Designing a minibinder against uteroglobin

The target is uteroglobin, a small secreted protein, here from Pecora. Its binding site is largely helical, with a broad, leucine-rich hydrophobic surface and several charged residues. All structures and binding effects here come from computation rather than experiment.

Target sequence: MKLTIAFALVTLTLFCRPASTEVCPSLLYALGNLLIGTPSSYEAALEPFSPDEDMKEATRQLKELIDTLSPKAKDSVLQLMGKIVQSPECA

Starting two-helix binder, the first working design: MSFLIEIAIEVLFGIFIGAILAIALLRKNGASEKAQRRTALRSVKEMVETAEVMNELIDAEQQ

The two are predicted to dock like this:
């Protein structure tokens, strides 16, 4: 329940604030490297966010779980990311 | 058309950043590794489900 509330608050905050044009390319690279990158390239993509040790471990756990996903599940996320990357909204 | 892509960006951002922050906070509070893994798994499932819904909506709009 607390985690659901935390997700809602984060979503509301992002929805209420216009995204920075600098954040979109950095986050897209991080997500792309999460799905198809190596652990080292993923870590490099996160460097601009200055993650601490706990955040690094958290992202590493996410990478491990993403790598265990079925190809079909990963394909859905990759397809959406492809549409976003080619959009002028995020360029 | 660009409206749906803006929504997709915001939702994916929210899930990704929210998952990292939630797991990091669980670690700082001394939560068990099981609780951390459960949270990570739920976040991944939400990313997949959101992607499936957004892909269908965008495809339907292009038709």
């Amino acid at each position: 329940m607390k985690l659901t509330i935390a997700f809602a608050l984060v979503t509301l905050t992002l929805f209420c604030r216009p995204a920075s044009t600098e954040v979109c390319p950095s986050l897209l690279y991080a997500l792309g490297n999460l799905l198809i990158g190596t652990p080292s390239s993923y870590e490099a993509a996160l460097e601009p966010f200055s993650p601490d040790e706990d955040m690094k471990e958290a992202t590493r756990q996410l990478k491990e779980l993403i790598d265990t996903l079925s190809p079909k599940a990963k394909d859905s996320v990759l397809q959406l990311m492809g549409k976003i990357v080619q959009s002028p909204e995020c360029a | 058309m660009s409206f749906l892509i803006e929504i997709a960006i915001e939702v994916l951002f929210g899930i990704f950043i929210g998952a990292i922050l939630a797991i990091a906070l669980l670690r700082k509070n001394g939560a068990s590794e099981k609780a951390q893994r459960r949270t990570a798994l739920r976040s991944v499932k939400e990313m997949v489900e959101t992607a499936e819904v957004m892909n269908e909506l965008i495809d339907a709009e292009q038709q």

What do L12F in the binder's first helix and R42H in its second do?

Result: Predicted affinity holds steady. Leu12 only grazes the target, whereas Phe12 rests against target Leu31, Val77 and Leu80. Lost packing at binder Ile5 and Ala8 may offset this. Position 42 makes no lasting contact either way.

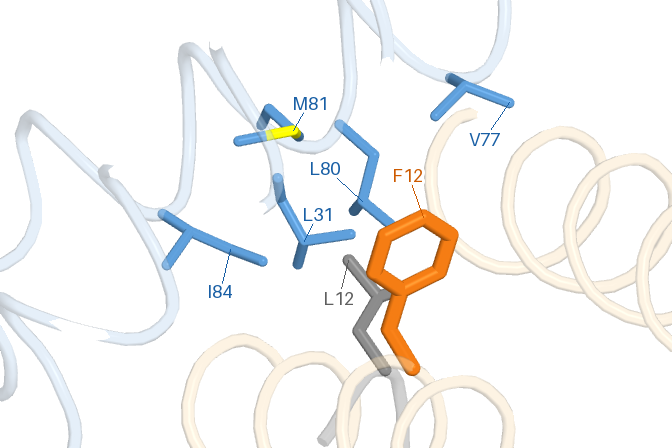
L12F near target Leu31, Val77 and Leu80, with the old side chain gray, the new one orange and target residues blue. Throughout, dashed lines are the polar contacts of just the one model drawn; the description keeps to bonds found in a majority of the models.

How does a design with K28R and E46S fare?

Result: Predicted binding is about the same. Arg28 keeps the lysine's salt bridges to target Asp52 and Asp54, and neither residue at binder position 46 engages the target consistently.

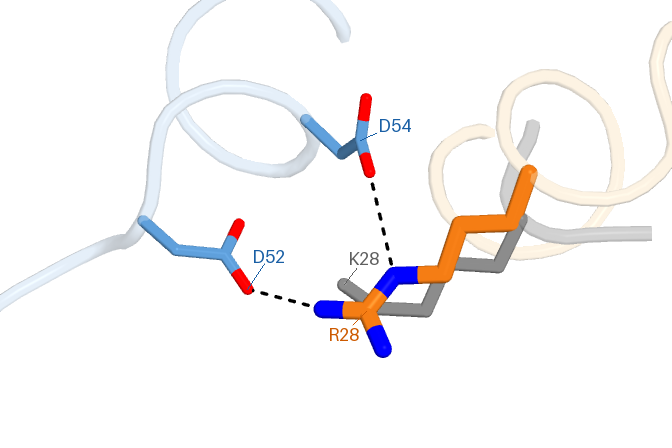
K28R beside target Asp52 and Asp54.

What about K28R alone?

Result: Predicted affinity again stays level. Either positive side chain pairs with the target's two aspartates, suggesting that the two are interchangeable here.

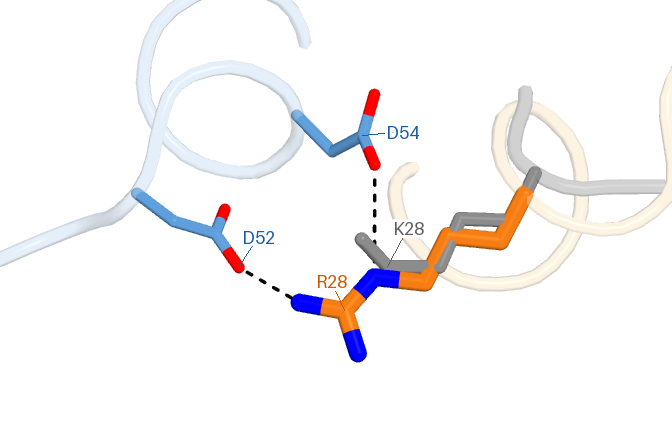
K28R with target Asp52 and Asp54.

What follows from I5T with R42K?

Result: Predicted binding hardly changes. The smaller Thr5 loosens isoleucine's packing against target Ile84 and Ser87, apparently at little cost. Binder position 42 still has no stable partner.

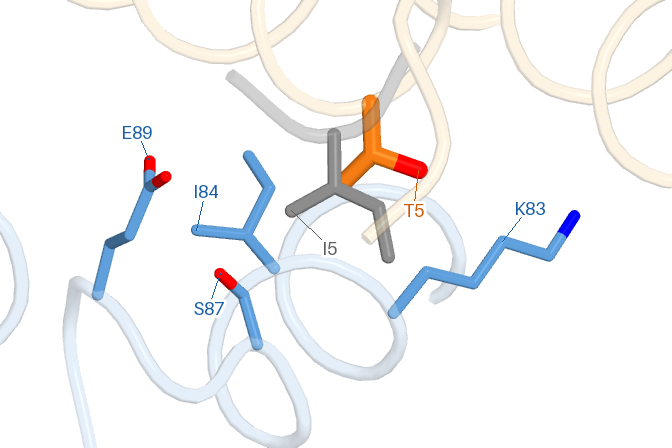
I5T near target Lys83, Ile84 and Ser87.

Does A24G, in the first helix, change anything?

Result: Predicted affinity is essentially unchanged. Glycine lacks the methyl group that meets target Asp54 and Met55, so that contact appears dispensable.

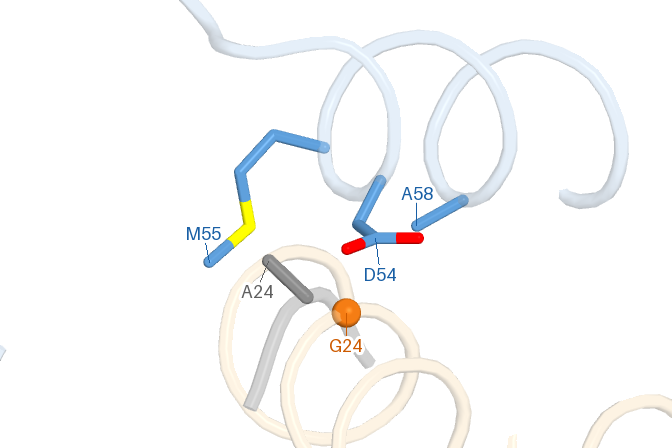
A24G near target Asp54, Met55 and Ala58.

What happens with a tryptophan in each helix, F16W and V48W?

Result: The pair leaves predicted binding where it was. Trp16 keeps phenylalanine's contacts, reaches target Leu46 and hydrogen-bonds to target Tyr42. Trp48 spreads from target Ala73 to Leu69, Lys74 and Val77, while binder Val44 loses target Leu69. Added contacts need not make a better design.

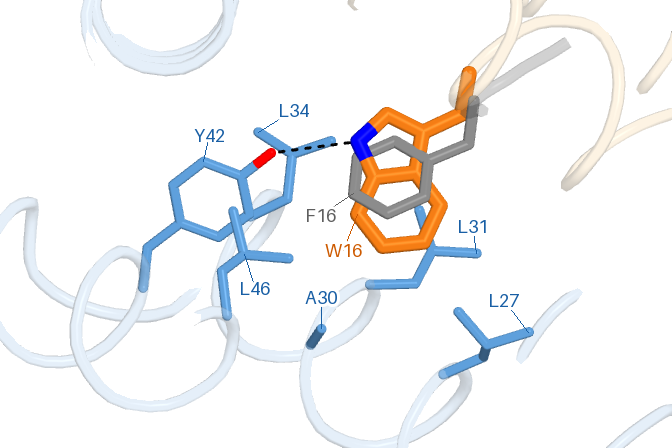
F16W among target Leu27, Leu31, Leu34, Tyr42 and Leu46.

How do S2Y and I9M compare with the working design?

Result: Predicted affinity is similar. In the binder's opening loop, Tyr2 trades a hydrogen bond to target Glu89 for contact with Pro88. Met9 keeps target Ile84 and adds Cys90.

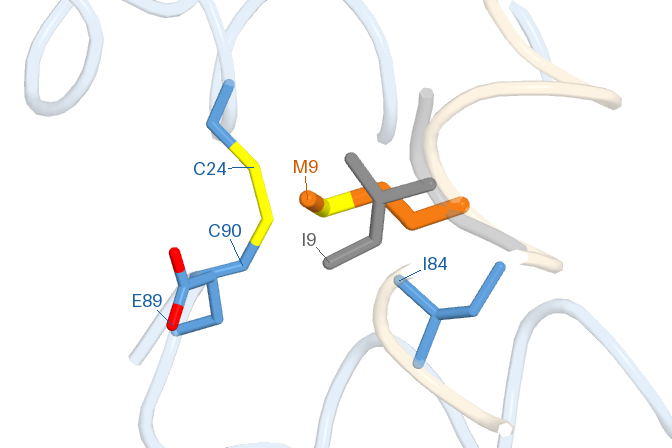
I9M beside target Ile84 and Cys90.

What comes of placing two charges in the first helix, I9R and L21E?

Result: Predicted affinity rises sharply, and both substitutions enter the working design. Arg9 retains packing against target Ile84 but lies near the like-charged target Arg17. Leu21 only brushes target Met55, and Glu21 has no regular partner. Elsewhere, binder Phe16 gains target Tyr42 and binder Val48 gains target Leu69. These contacts do not readily explain so large a gain, and neither substitution can be credited alone.

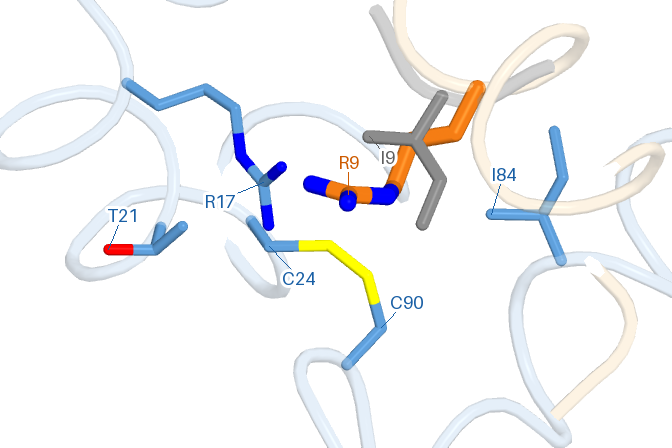
I9R near target Arg17, Cys24 and Ile84.

What is the effect of R9Y with Q36Y?

Result: The pair is predicted to weaken binding greatly and is set aside. Tyr9 touches target Ser20, Cys24 and Ile84 and hydrogen-bonds to the Ser20 backbone, but lacks arginine's charge. Tyr36 replaces a hydrogen bond to target Gln61 with packing, and binder Phe16 loses target Leu27 and Tyr42. Either substitution could be responsible.

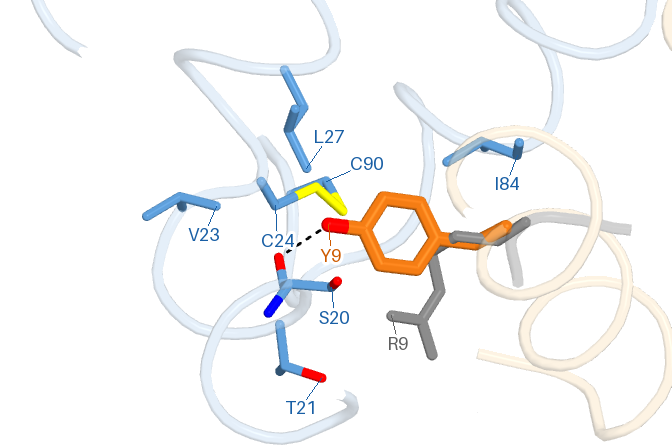
R9Y near target Ser20, Cys24 and Ile84.

How does the working design respond to I5W?

Result: Predicted affinity falls, so Ile5 stays. Tryptophan leaves target Ile84 for the more polar Lys83 and Gln86. Since threonine is tolerated in an earlier design, poorly accommodated bulk is a likelier cause than the lost contact alone.

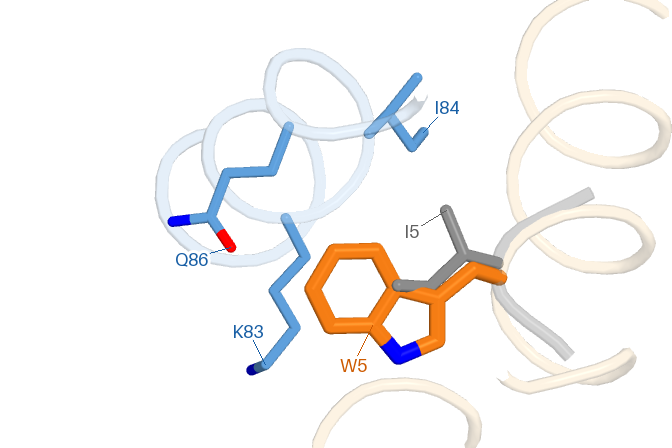
I5W near target Lys83, Ile84 and Gln86.

What do E10P and L41F do together?

Result: They are predicted to weaken binding, and neither is kept. Pro10 touches target Leu12 but gives up glutamate's salt bridge to target Arg17. Lacking a backbone amide hydrogen, proline may also disturb the first helix. Binder position 41 skims target Leu65 in both forms.

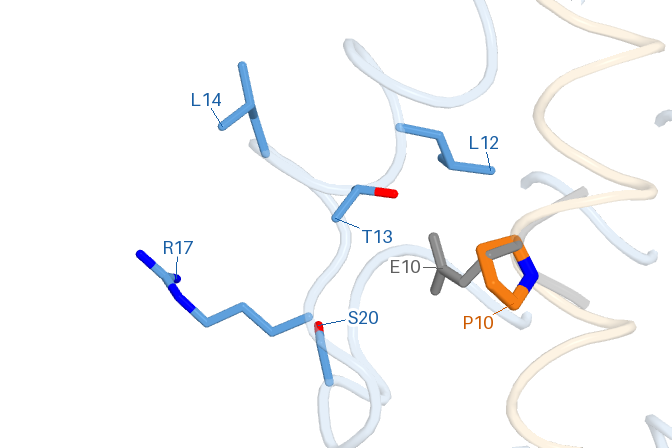
E10P near target Leu12 and Arg17.

Does A8G alter the picture?

Result: Predicted affinity scarcely moves, and Ala8 stays. Glycine loosens the contact with target Leu80, while binder Leu12 picks up target Val77 and Leu80, perhaps compensating.

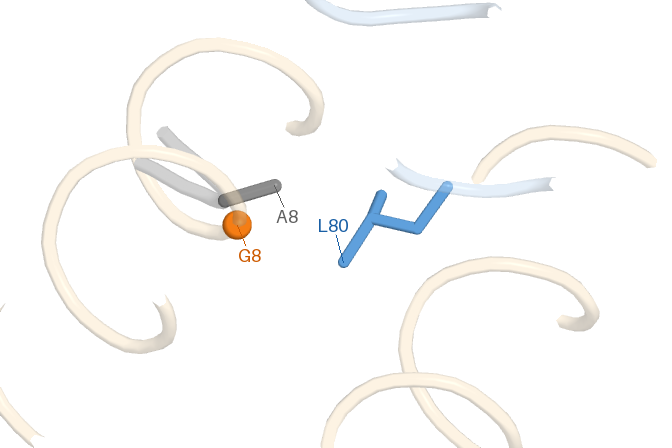
A8G beside target Leu80.

What does adding a hydroxyl group through F16Y do?

Result: It is predicted to strengthen binding, and Tyr16 joins the working design. The ring stays against target Leu31 and Leu34, exchanges Leu27 and Ala30 for Leu62, and now hydrogen-bonds to target Tyr42. Pairing with a polar group in this otherwise hydrophobic pocket plausibly explains the gain.

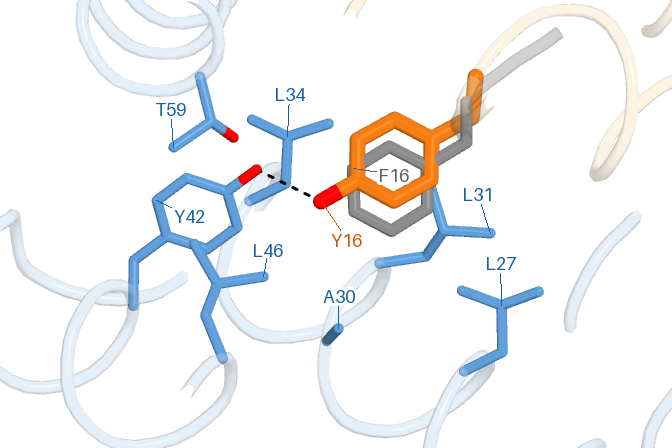
F16Y among target Leu31, Leu34 and Tyr42.

Where do I23L and N55M take the design?

Result: Predicted affinity falls, and the pair is dropped. Leu23 meets target Ala58 and Leu62 just as isoleucine does. Met55 lies against target Gln79, Leu80 and Lys83, but loses asparagine's hydrogen bonds to Lys83 and the backbone of Ser76 and Leu80. That loss is a likely cause, though the substitutions are not separated.

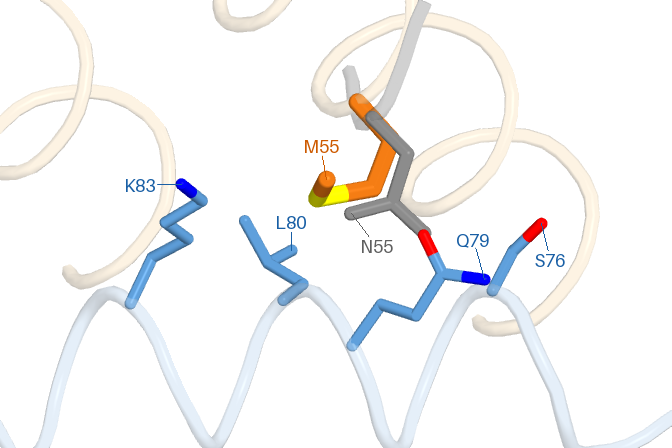
N55M near target Ser76, Gln79, Leu80 and Lys83.

What about A40G and D59F, both in the second helix?

Result: Predicted binding is much the same, so the working design stands. Binder position 40 remains at the fringe of target Leu62 and Leu65. Phe59 forfeits aspartate's salt bridge to target Lys83, which therefore seems inessential.

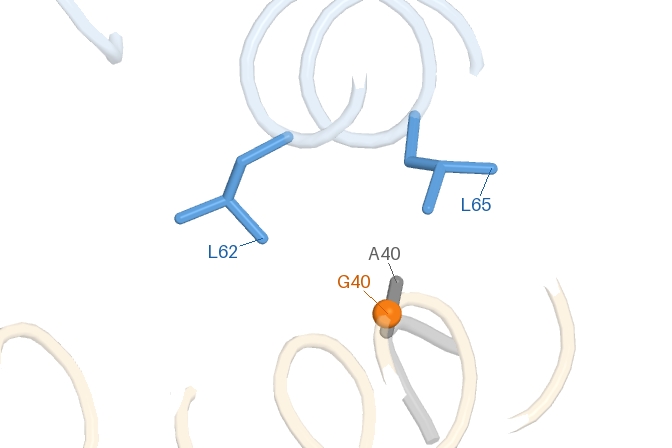
A40G near target Leu62 and Leu65.

How does a design with M1P and Y16W compare?

Result: Predicted affinity rises, and both substitutions are carried forward. Trp16 preserves the hydrogen bond to target Tyr42 and, while leaving Leu62, covers target Leu27, Ala30, Leu31, Leu34 and Leu46. Pro1, like methionine, only grazes target Pro88, so tryptophan is the likelier contributor. Its neutral showing alongside V48W might reflect a cost of that partner or other differences between the designs.

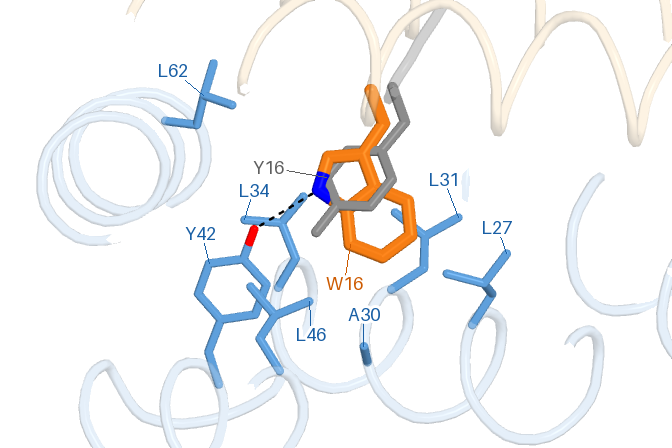
Y16W among target Leu27, Ala30, Leu31, Leu34, Tyr42 and Leu46.

What happens when I15W is paired with A51F?

Result: Predicted affinity falls steeply, and neither is kept. Binder position 15 has no lasting target contact before or after. Ala51 fits against target Ser76, Val77 and Leu80, whereas Phe51 loses Ser76. Binder Phe13 and Trp16 also lose target Cys24 and Leu34, respectively. The ring at 51 may wedge the surfaces apart, although an effect of Trp15 cannot be excluded.

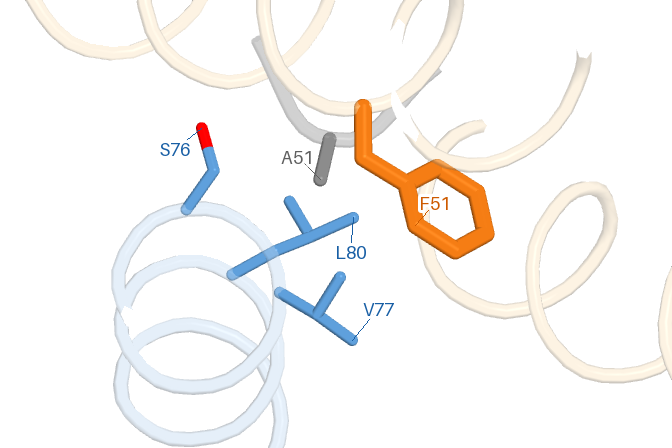
A51F against target Ser76, Val77 and Leu80.

The best design overall carries M1P, I9R, F16W and L21E, and its predicted affinity is far above that of the start.

Final sequence: PSFLIEIAREVLFGIWIGAIEAIALLRKNGASEKAQRRTALRSVKEMVETAEVMNELIDAEQQ

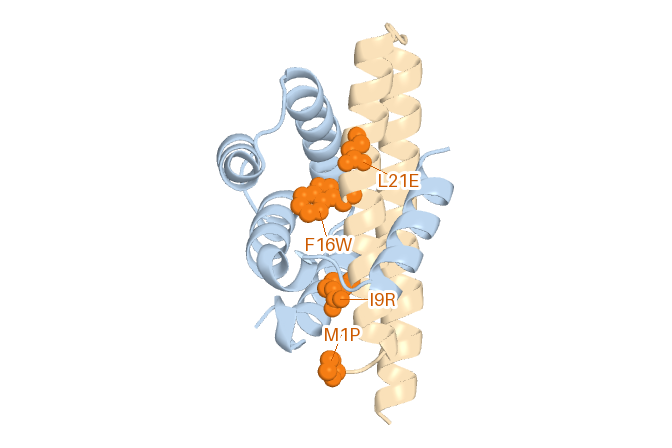
The final complex, with the target pale blue, the binder pale orange and side chains that differ from the start as orange spheres.

The predictions favor a hydrophobic face spanning both binder helices. Binder Phe13, Ala19, Ile20 and Ile23 cover the target around Leu27, Met55 and Leu62, while binder Val44, Val48, Ala51 and Met54 follow it from Leu65 to Leu80. Binder position 16 does best with an aromatic side chain that can hydrogen-bond to target Tyr42: tyrosine helps on its own, and tryptophan appears in the best design.

Among polar binder residues, the predictions favor Arg9 together with Glu21, and in the final model Arg9 forms a salt bridge with target Glu89. They also support keeping the hydrogen bonds of binder Asn55, and accept lysine or arginine at 28 opposite target Asp52 and Asp54. They disfavor tryptophan at binder position 5. On the less certain evidence of paired substitutions, they also argue against proline at 10, tyrosines at 9 and 36, and bulky rings at 15 and 51.